# Side-Chain Swaps in a Minibinder for a DUF2017 Family Protein

The target is a DUF2017 family protein from an Acidimicrobiales bacterium.

Target sequence: MFGRRVRRHRSGNYTLRIDDQERLLLEHLIPQLRELLMATGPSGAVPEAARRLFPVAYVDEENLEAEYQSLMRDDLLRRRLEQLELLEETLTRDQVSEEELDAWIGAVNDLRLVLGTRLDVSEEDPPALDPTDPDSAPYAVYLYLGDLLGELVAARMD

Starting minibinder: SRKRRRERFYLELRKYDDSKPPVEFHIKNKDLKGIKKYIKRYEKKGLEEIAELLKEILEELEE

Predicted structure:
Amino acid sequence: MFGRRVRRHRSGNYTLRIDDQERLLLEHLIPQLRELLMATGPSGAVPEAARRLFPVAYVDEENLEAEYQSLMRDDLLRRRLEQLELLEETLTRDQVSEEELDAWIGAVNDLRLVLGTRLDVSEEDPPALDPTDPDSAPYAVYLYLGDLLGELVAARMD
Amino acid sequence: SRKRRRERFYLELRKYDDSKPPVEFHIKNKDLKGIKKYIKRYEKKGLEEIAELLKEILEELEE
């Protein structure tokens, strides 16, 4: 859908050709994800919208899964919040480092997974857009995040 | 190299799935059963390219 808006610079940094409307969209989504992550904790329920951010490692292996979650959940939460903060801090830049690009990749994917969960869509059950239906806008955002993610990853692999 | 292959695998995985944290855990701990279950999971989902990359990693770990 979008052309190559993310490119590796010869300096080792990456050029971001993201327009103001894309930046405003991401700016509006970031606090919602932060709030959702802050509501997640070891002693509390994982909000339904966040379920894909804490995937299981061991199906039908309760003891192994409990050990995995005890080791990894807090670390994953901390890393997702750090990536989200770095995305926010670099949102207005036209060039980012490789570390910053990795934060964009992680945070944009987290946004995509949360939105997909709320809309009940995924890579296996994608949305169908109806441009005449105003309720289609969230589905278009989901697809946009997937396209942006694909461009970020492609540049990182180049 | 092993490090670059794993990096490419993790980057490709982000296009399709939310399973990076558990798969990364299995690789780091050389949990071959966990890796094999994910290979089968990706094959069942029709994600053949990702499954083949993970099989290459499994072969490296098996020596």

All structures and outcomes described here are model predictions, not experimental findings.

## 1. L11E

In the binder's first helix, L11 rests against target R156 and M157. Swapping it for glutamate is predicted to weaken binding sharply. The variant cannot be placed reliably on the target, so its contacts are unknown. Glutamate could in principle pair with R156, but the nonpolar surface of leucine probably matters more here.

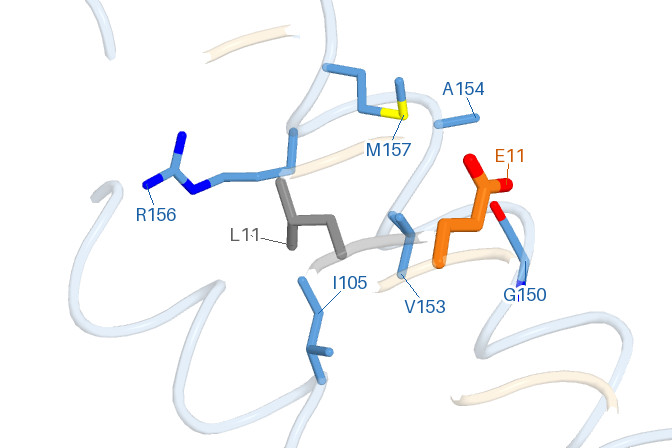
L11E near target R156 and M157, with the old side chain in gray, the new one in orange and target residues in blue. In every panel, a dashed line is a polar contact in that particular model; only those that persist from model to model count as bonds in the text.

## 2. H26Y

H26, in the binder's second helix, lies against target A57 and Y58 and hydrogen-bonds to the A57 backbone. The tyrosine variant underperforms in silico. Y26 keeps these contacts, but binder P22 and Y38 both lose touch with target V56, and binder K20 approaches the like-charged target R79. The larger ring may disturb how its neighbors sit on the target loop.

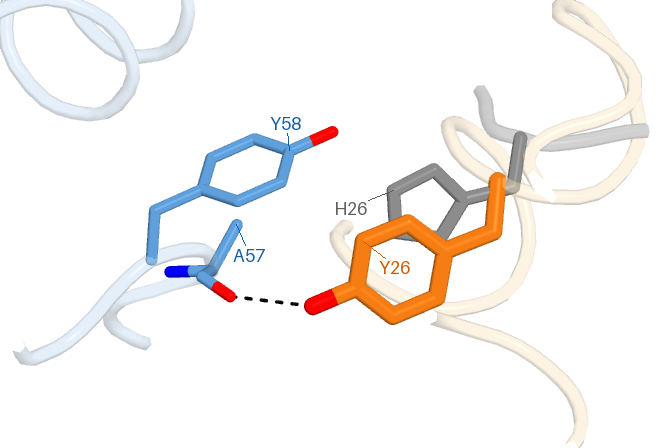
H26Y beside target A57 and Y58.

## 3. L11K

This swap puts a positive charge in place of the leucine that touches target R156 and M157. The calculation strongly disfavors it, and no dependable binding mode emerges. Repulsion from R156 may contribute, but since both charge signs fare badly, the simpler inference is that the site prefers a hydrophobic side chain.

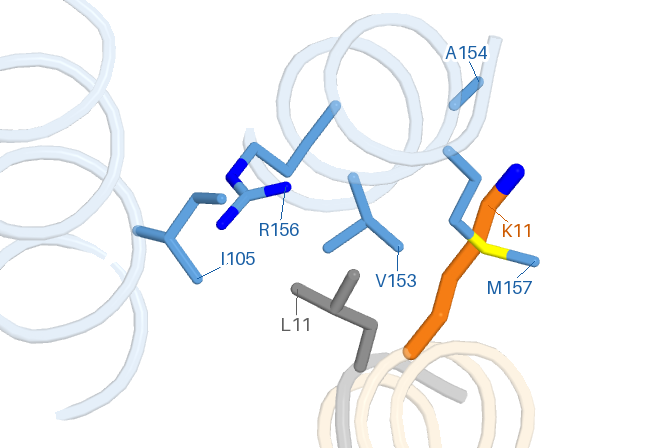
L11K, overlaid on the earlier design's pose, with target V153, R156 and M157.

## 4. E7A

Binder E7, one helical turn before L11, forms a salt bridge with target R156. Trimming it to alanine is expected to reduce affinity greatly. The position of the complex becomes uncertain. A methyl group has neither the reach nor the charge to engage arginine, which suggests that the ion pair helps anchor the first helix.

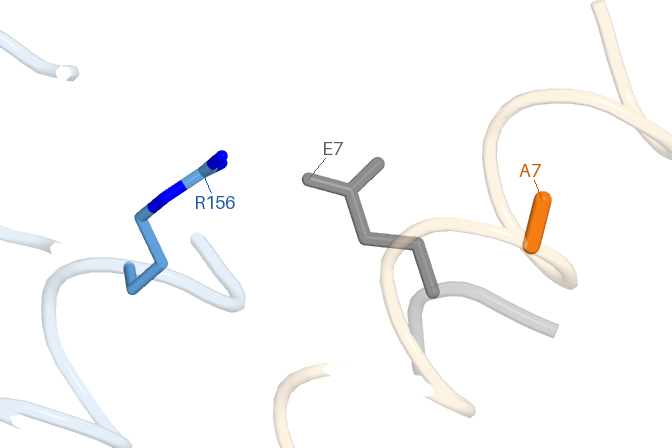
E7A opposite target R156.

## 5. P21D

P21 begins the binder's second helix and contacts target P55 and L76. With aspartate here, binding is predicted to strengthen substantially, and the variant becomes the best design so far.

D21 gives up P55, keeps L76 and forms a salt bridge with target R80. Binder D17 also pairs with target R112, while the bridge from binder K45 to target E124 is lost. The gain probably reflects charge complementarity with these arginines, and aspartate is also generally well suited to the start of a helix.

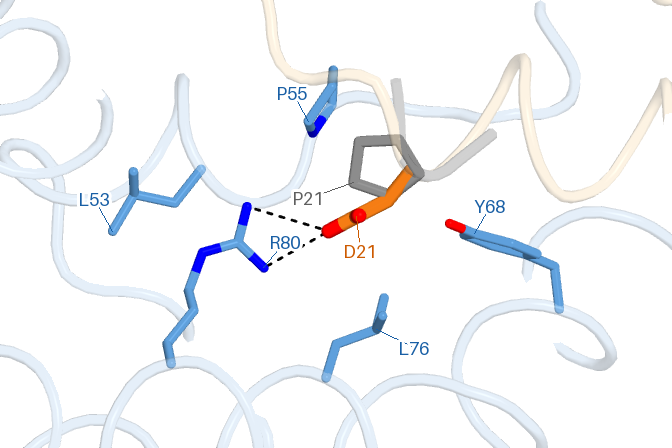
P21D among target P55, L76 and R80.

## 6. R14D

In the best design so far, first-helix residue R14 touches target I105, and its backbone hydrogen-bonds to target N109. Reversing its charge is disfavored by the calculation. D14 retains I105 but not the hydrogen bond, and binder R8, K15 and D17 lose contacts with target M157, G150 and E123, respectively. The shorter side chain may seat the helix differently.

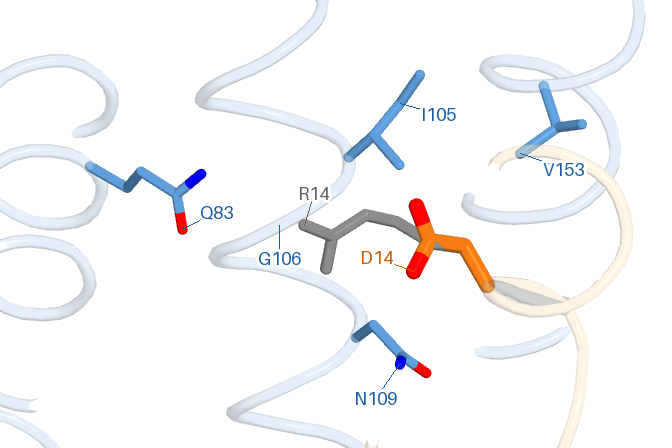
R14D near target I105 and N109.

## 7. R14V

Valine now replaces the same arginine beside target I105 and N109. This swap is expected to reduce affinity. V14 touches target I105, N109 and L149, and its backbone bonds to target R112, but binder K15 parts from target G150 and V153, and binder D17 loses its bond to target E123. Both replacements are shorter than arginine and less inclined to form helices, which may outweigh any local gain.

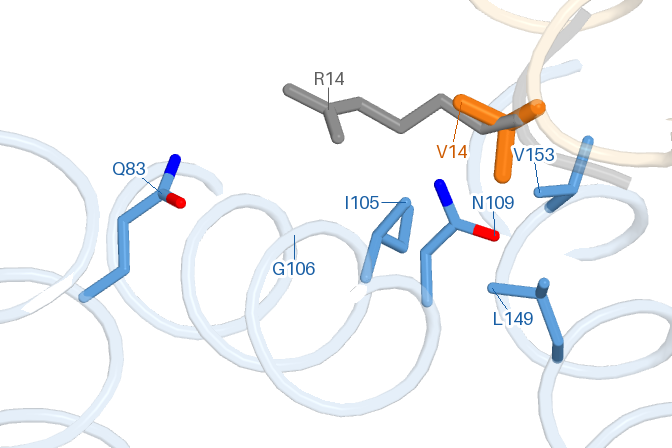
R14V with target I105, N109 and L149.

## 8. K15L

Binder K15, also in the first helix, lies against target G150 and V153 with no salt bridge. The leucine variant outperforms in silico and, with D21 retained, becomes the best design so far.

L15 meets target L149 and V153, a nonpolar patch that plausibly suits leucine better than a charged side chain. The surroundings adjust too: binder D18 settles against target R52 and L113, while binder R14 leaves target I105 and N109, and binder Y16 leaves target E123.

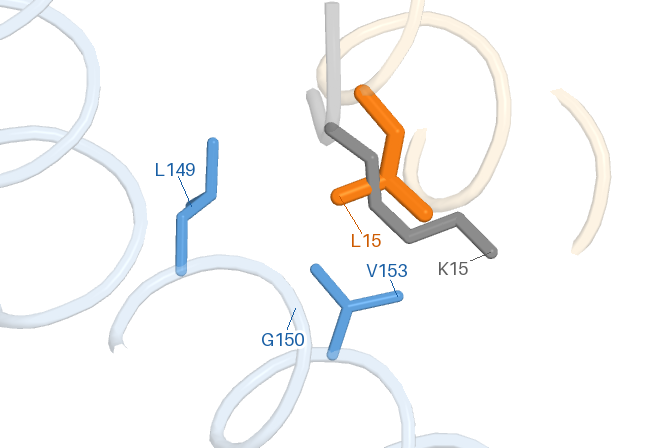
K15L against target L149, G150 and V153.

## 9. F25I

F25 projects from the binder's second helix toward target Y58, Y68 and M72. A swap to isoleucine is predicted to weaken binding severely, and the model finds no convincing arrangement of the two proteins. Hydrophobicity alone seems insufficient, perhaps because a short, branched side chain cannot span these residues as a flat ring does.

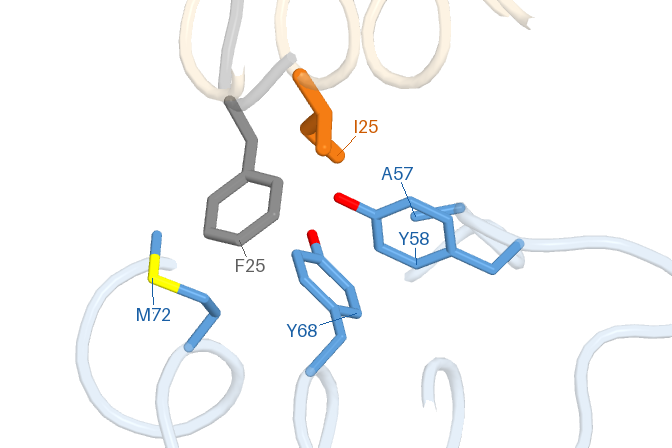
F25I facing target Y58, Y68 and M72.

## 10. Y38L

From the binder's third helix, Y38 hydrogen-bonds to the backbone of target V56. Leucine in its place is heavily disfavored by the calculation. L38 has no lasting contact with the target, and a new salt bridge between binder D21 and target R79 does not compensate. The missing hydroxyl and shorter reach are the likely causes.

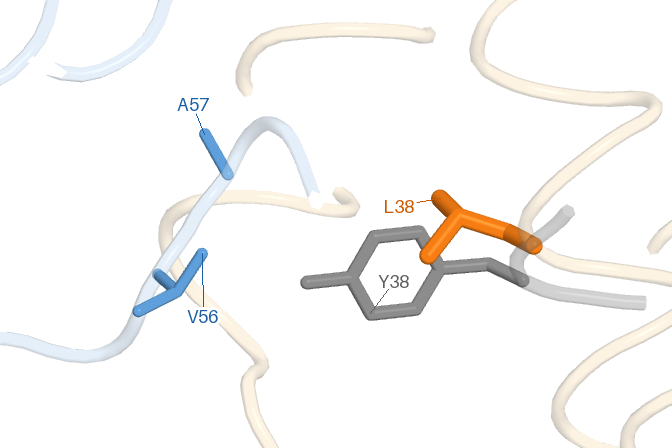
Y38L near target V56 and A57.

## 11. Y38H

Histidine offers a different polar ring in place of the tyrosine bonded to target V56. A large reduction in affinity is expected. H38 also fails to engage the target consistently, although binder R8 bonds to the backbone of target M157 and binder D21 pairs with target R79. Histidine can donate a hydrogen bond, so the site probably requires tyrosine's length as well.

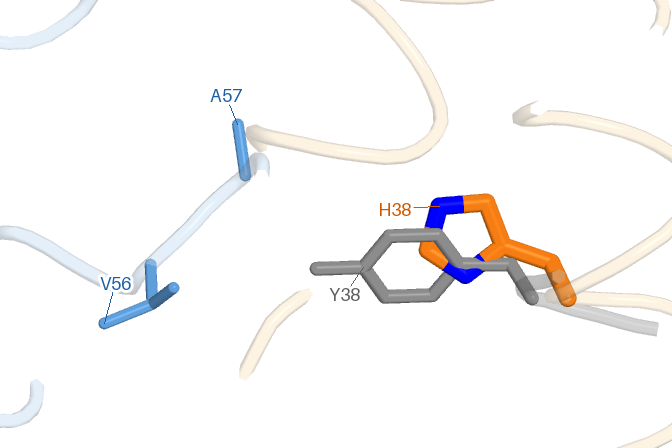
Y38H with target V56 and A57.

## 12. E12I

First-helix residue E12 touches target M157. The isoleucine variant underperforms in silico by a wide margin. I12 still meets M157, while binder D18 loses target R52 and L113, and binder D17 and S19 pick up target E123 and P55. The local contact does not explain so large a drop, though the rearranged binder loop may contribute.

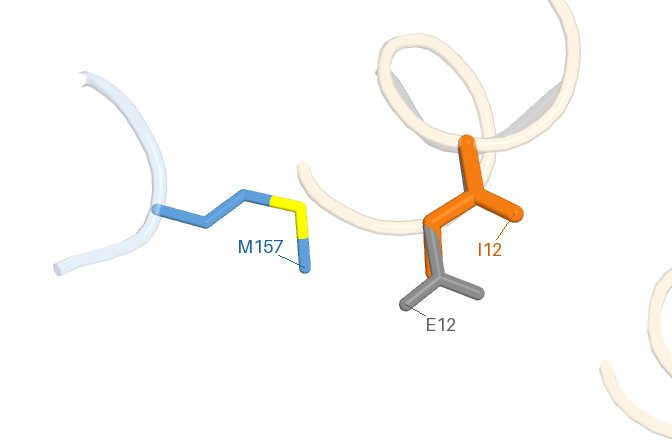
E12I next to target M157.

## 13. L11Q

Glutamine, polar but uncharged, replaces the leucine lying against target R156 and M157. The swap is predicted to weaken binding. Q11 leaves both partners for target I105, and binder E24 gains a salt bridge with target R79. The penalty is milder than those of the charged swaps, made in an earlier design, but all three fit a preference for nonpolar contact here.

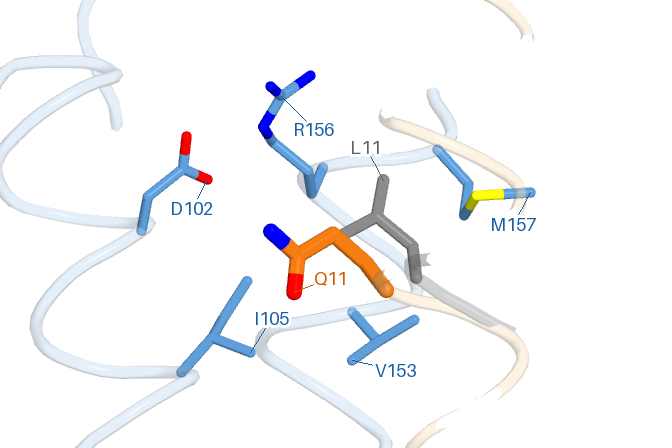
L11Q among target I105, R156 and M157.

## 14. D21Y

Binder D21 touches target L76 and pairs with target R80. The calculation strongly disfavors tyrosine at this position. Y21 keeps L76 but forfeits the salt bridge, and binder R14 comes close to the like-charged R80. Binder E12, D18 and F25 also lose target M157, R52 and M72, respectively. Like the original proline, tyrosine leaves R80 without an acidic partner here, supporting the inference that negative charge matters.

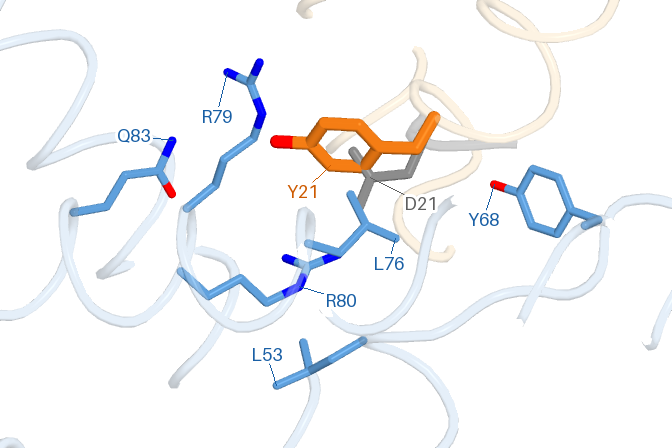
D21Y near target L76, R79 and R80.

## 15. F25W

This swap enlarges the binder ring that contacts target Y58, Y68 and M72. It is expected to enhance affinity, and W25 joins L15 and D21 in the best design so far.

Tryptophan keeps these partners and adds a hydrogen bond to Y58, while binder K45 regains contact with target E124. Set beside the isoleucine result, this suggests a site that rewards a broad aromatic face, with the indole NH offering a polar group that phenylalanine lacks.

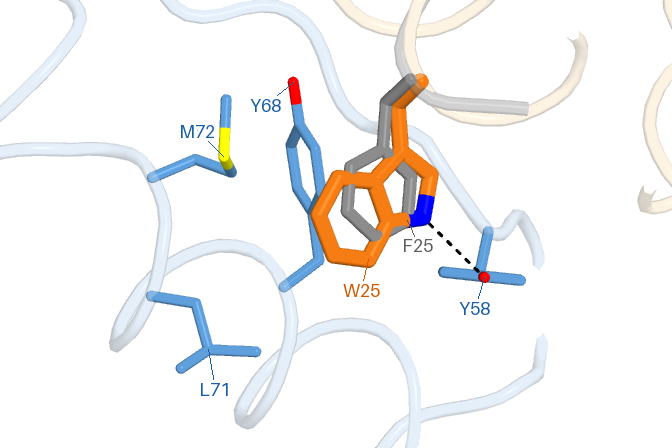
F25W with target Y58, Y68, L71 and M72.

## 16. E7W

Tryptophan replaces the binder glutamate that pairs with target R156. Binding is predicted to weaken greatly. W7 lies against target M157 instead, binder L11 loses R156, and binder R14 loses a backbone bond to target R112 and nears target R80. The salt bridge from binder D18 to target R52 also disappears. With small and large neutral residues both faring badly, the charge at position 7 is probably what counts.

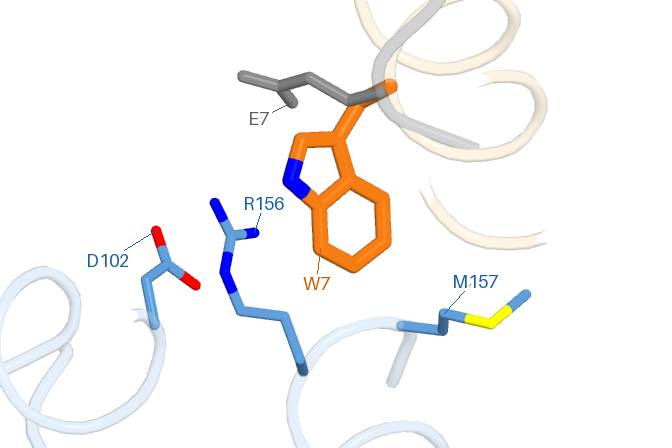
E7W near target R156 and M157.

## 17. H26I

Isoleucine takes the place of the binder histidine that touches target A57 and Y58 and bonds to the A57 backbone. The variant underperforms markedly in silico. I26 keeps only Y58, binder Y38 loses its bond to target V56, and binder D18 leaves target R52. Tyrosine, which preserved the A57 bond, cost less in an earlier design, so this position appears to need both hydrogen bonding and a compact shape.

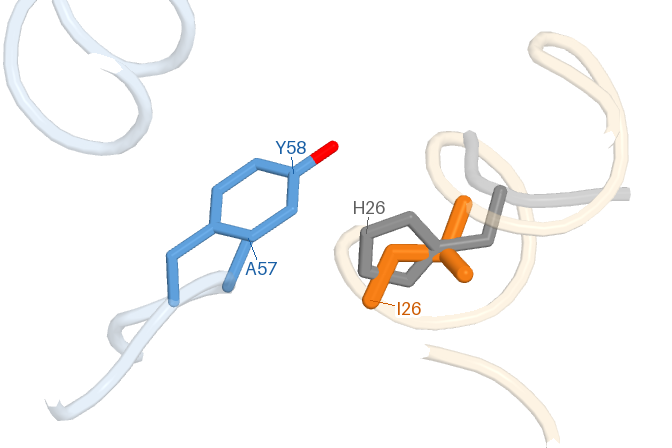
H26I beside target A57 and Y58.

## The resulting design

The best design overall carries K15L, P21D and F25W. It is strongly favored over the starting binder by the calculation, and its interface is predicted with confidence.

Final sequence: SRKRRRERFYLELRLYDDSKDPVEWHIKNKDLKGIKKYIKRYEKKGLEEIAELLKEILEELEE

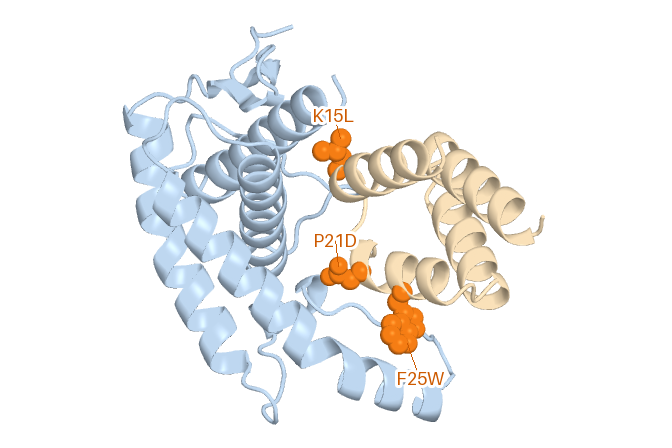
The whole final complex, with the target in pale blue, the binder in pale orange and the side chains that differ from the start as orange spheres.

## What this target wants from a binder

The predictions favor acidic residues facing the target's arginines: binder E7 with R156 and binder D21 with R80. Binder D18 pairs similarly with target R52, though it was never swapped. Along the first helix, they favor leucine at position 11, against target R156 and M157, and at position 15, against target L149 and V153. Position 25 does best with a large aromatic side chain, tryptophan, meeting target Y58, Y68 and M72.

The target's V56–Y58 loop offers backbone hydrogen bonds, and among the residues tried, binder H26 and Y38 serve it best, with binder P22 lying alongside.

The predictions argue against polar or charged residues at binder position 11, removing the acids at 7 and 21, isoleucine at 12, 25 or 26, a larger ring at 26, and shorter side chains at 14 or 38. A swap that keeps or adds local contacts can still be disfavored, so each is best judged by what happens across the whole modelled interface.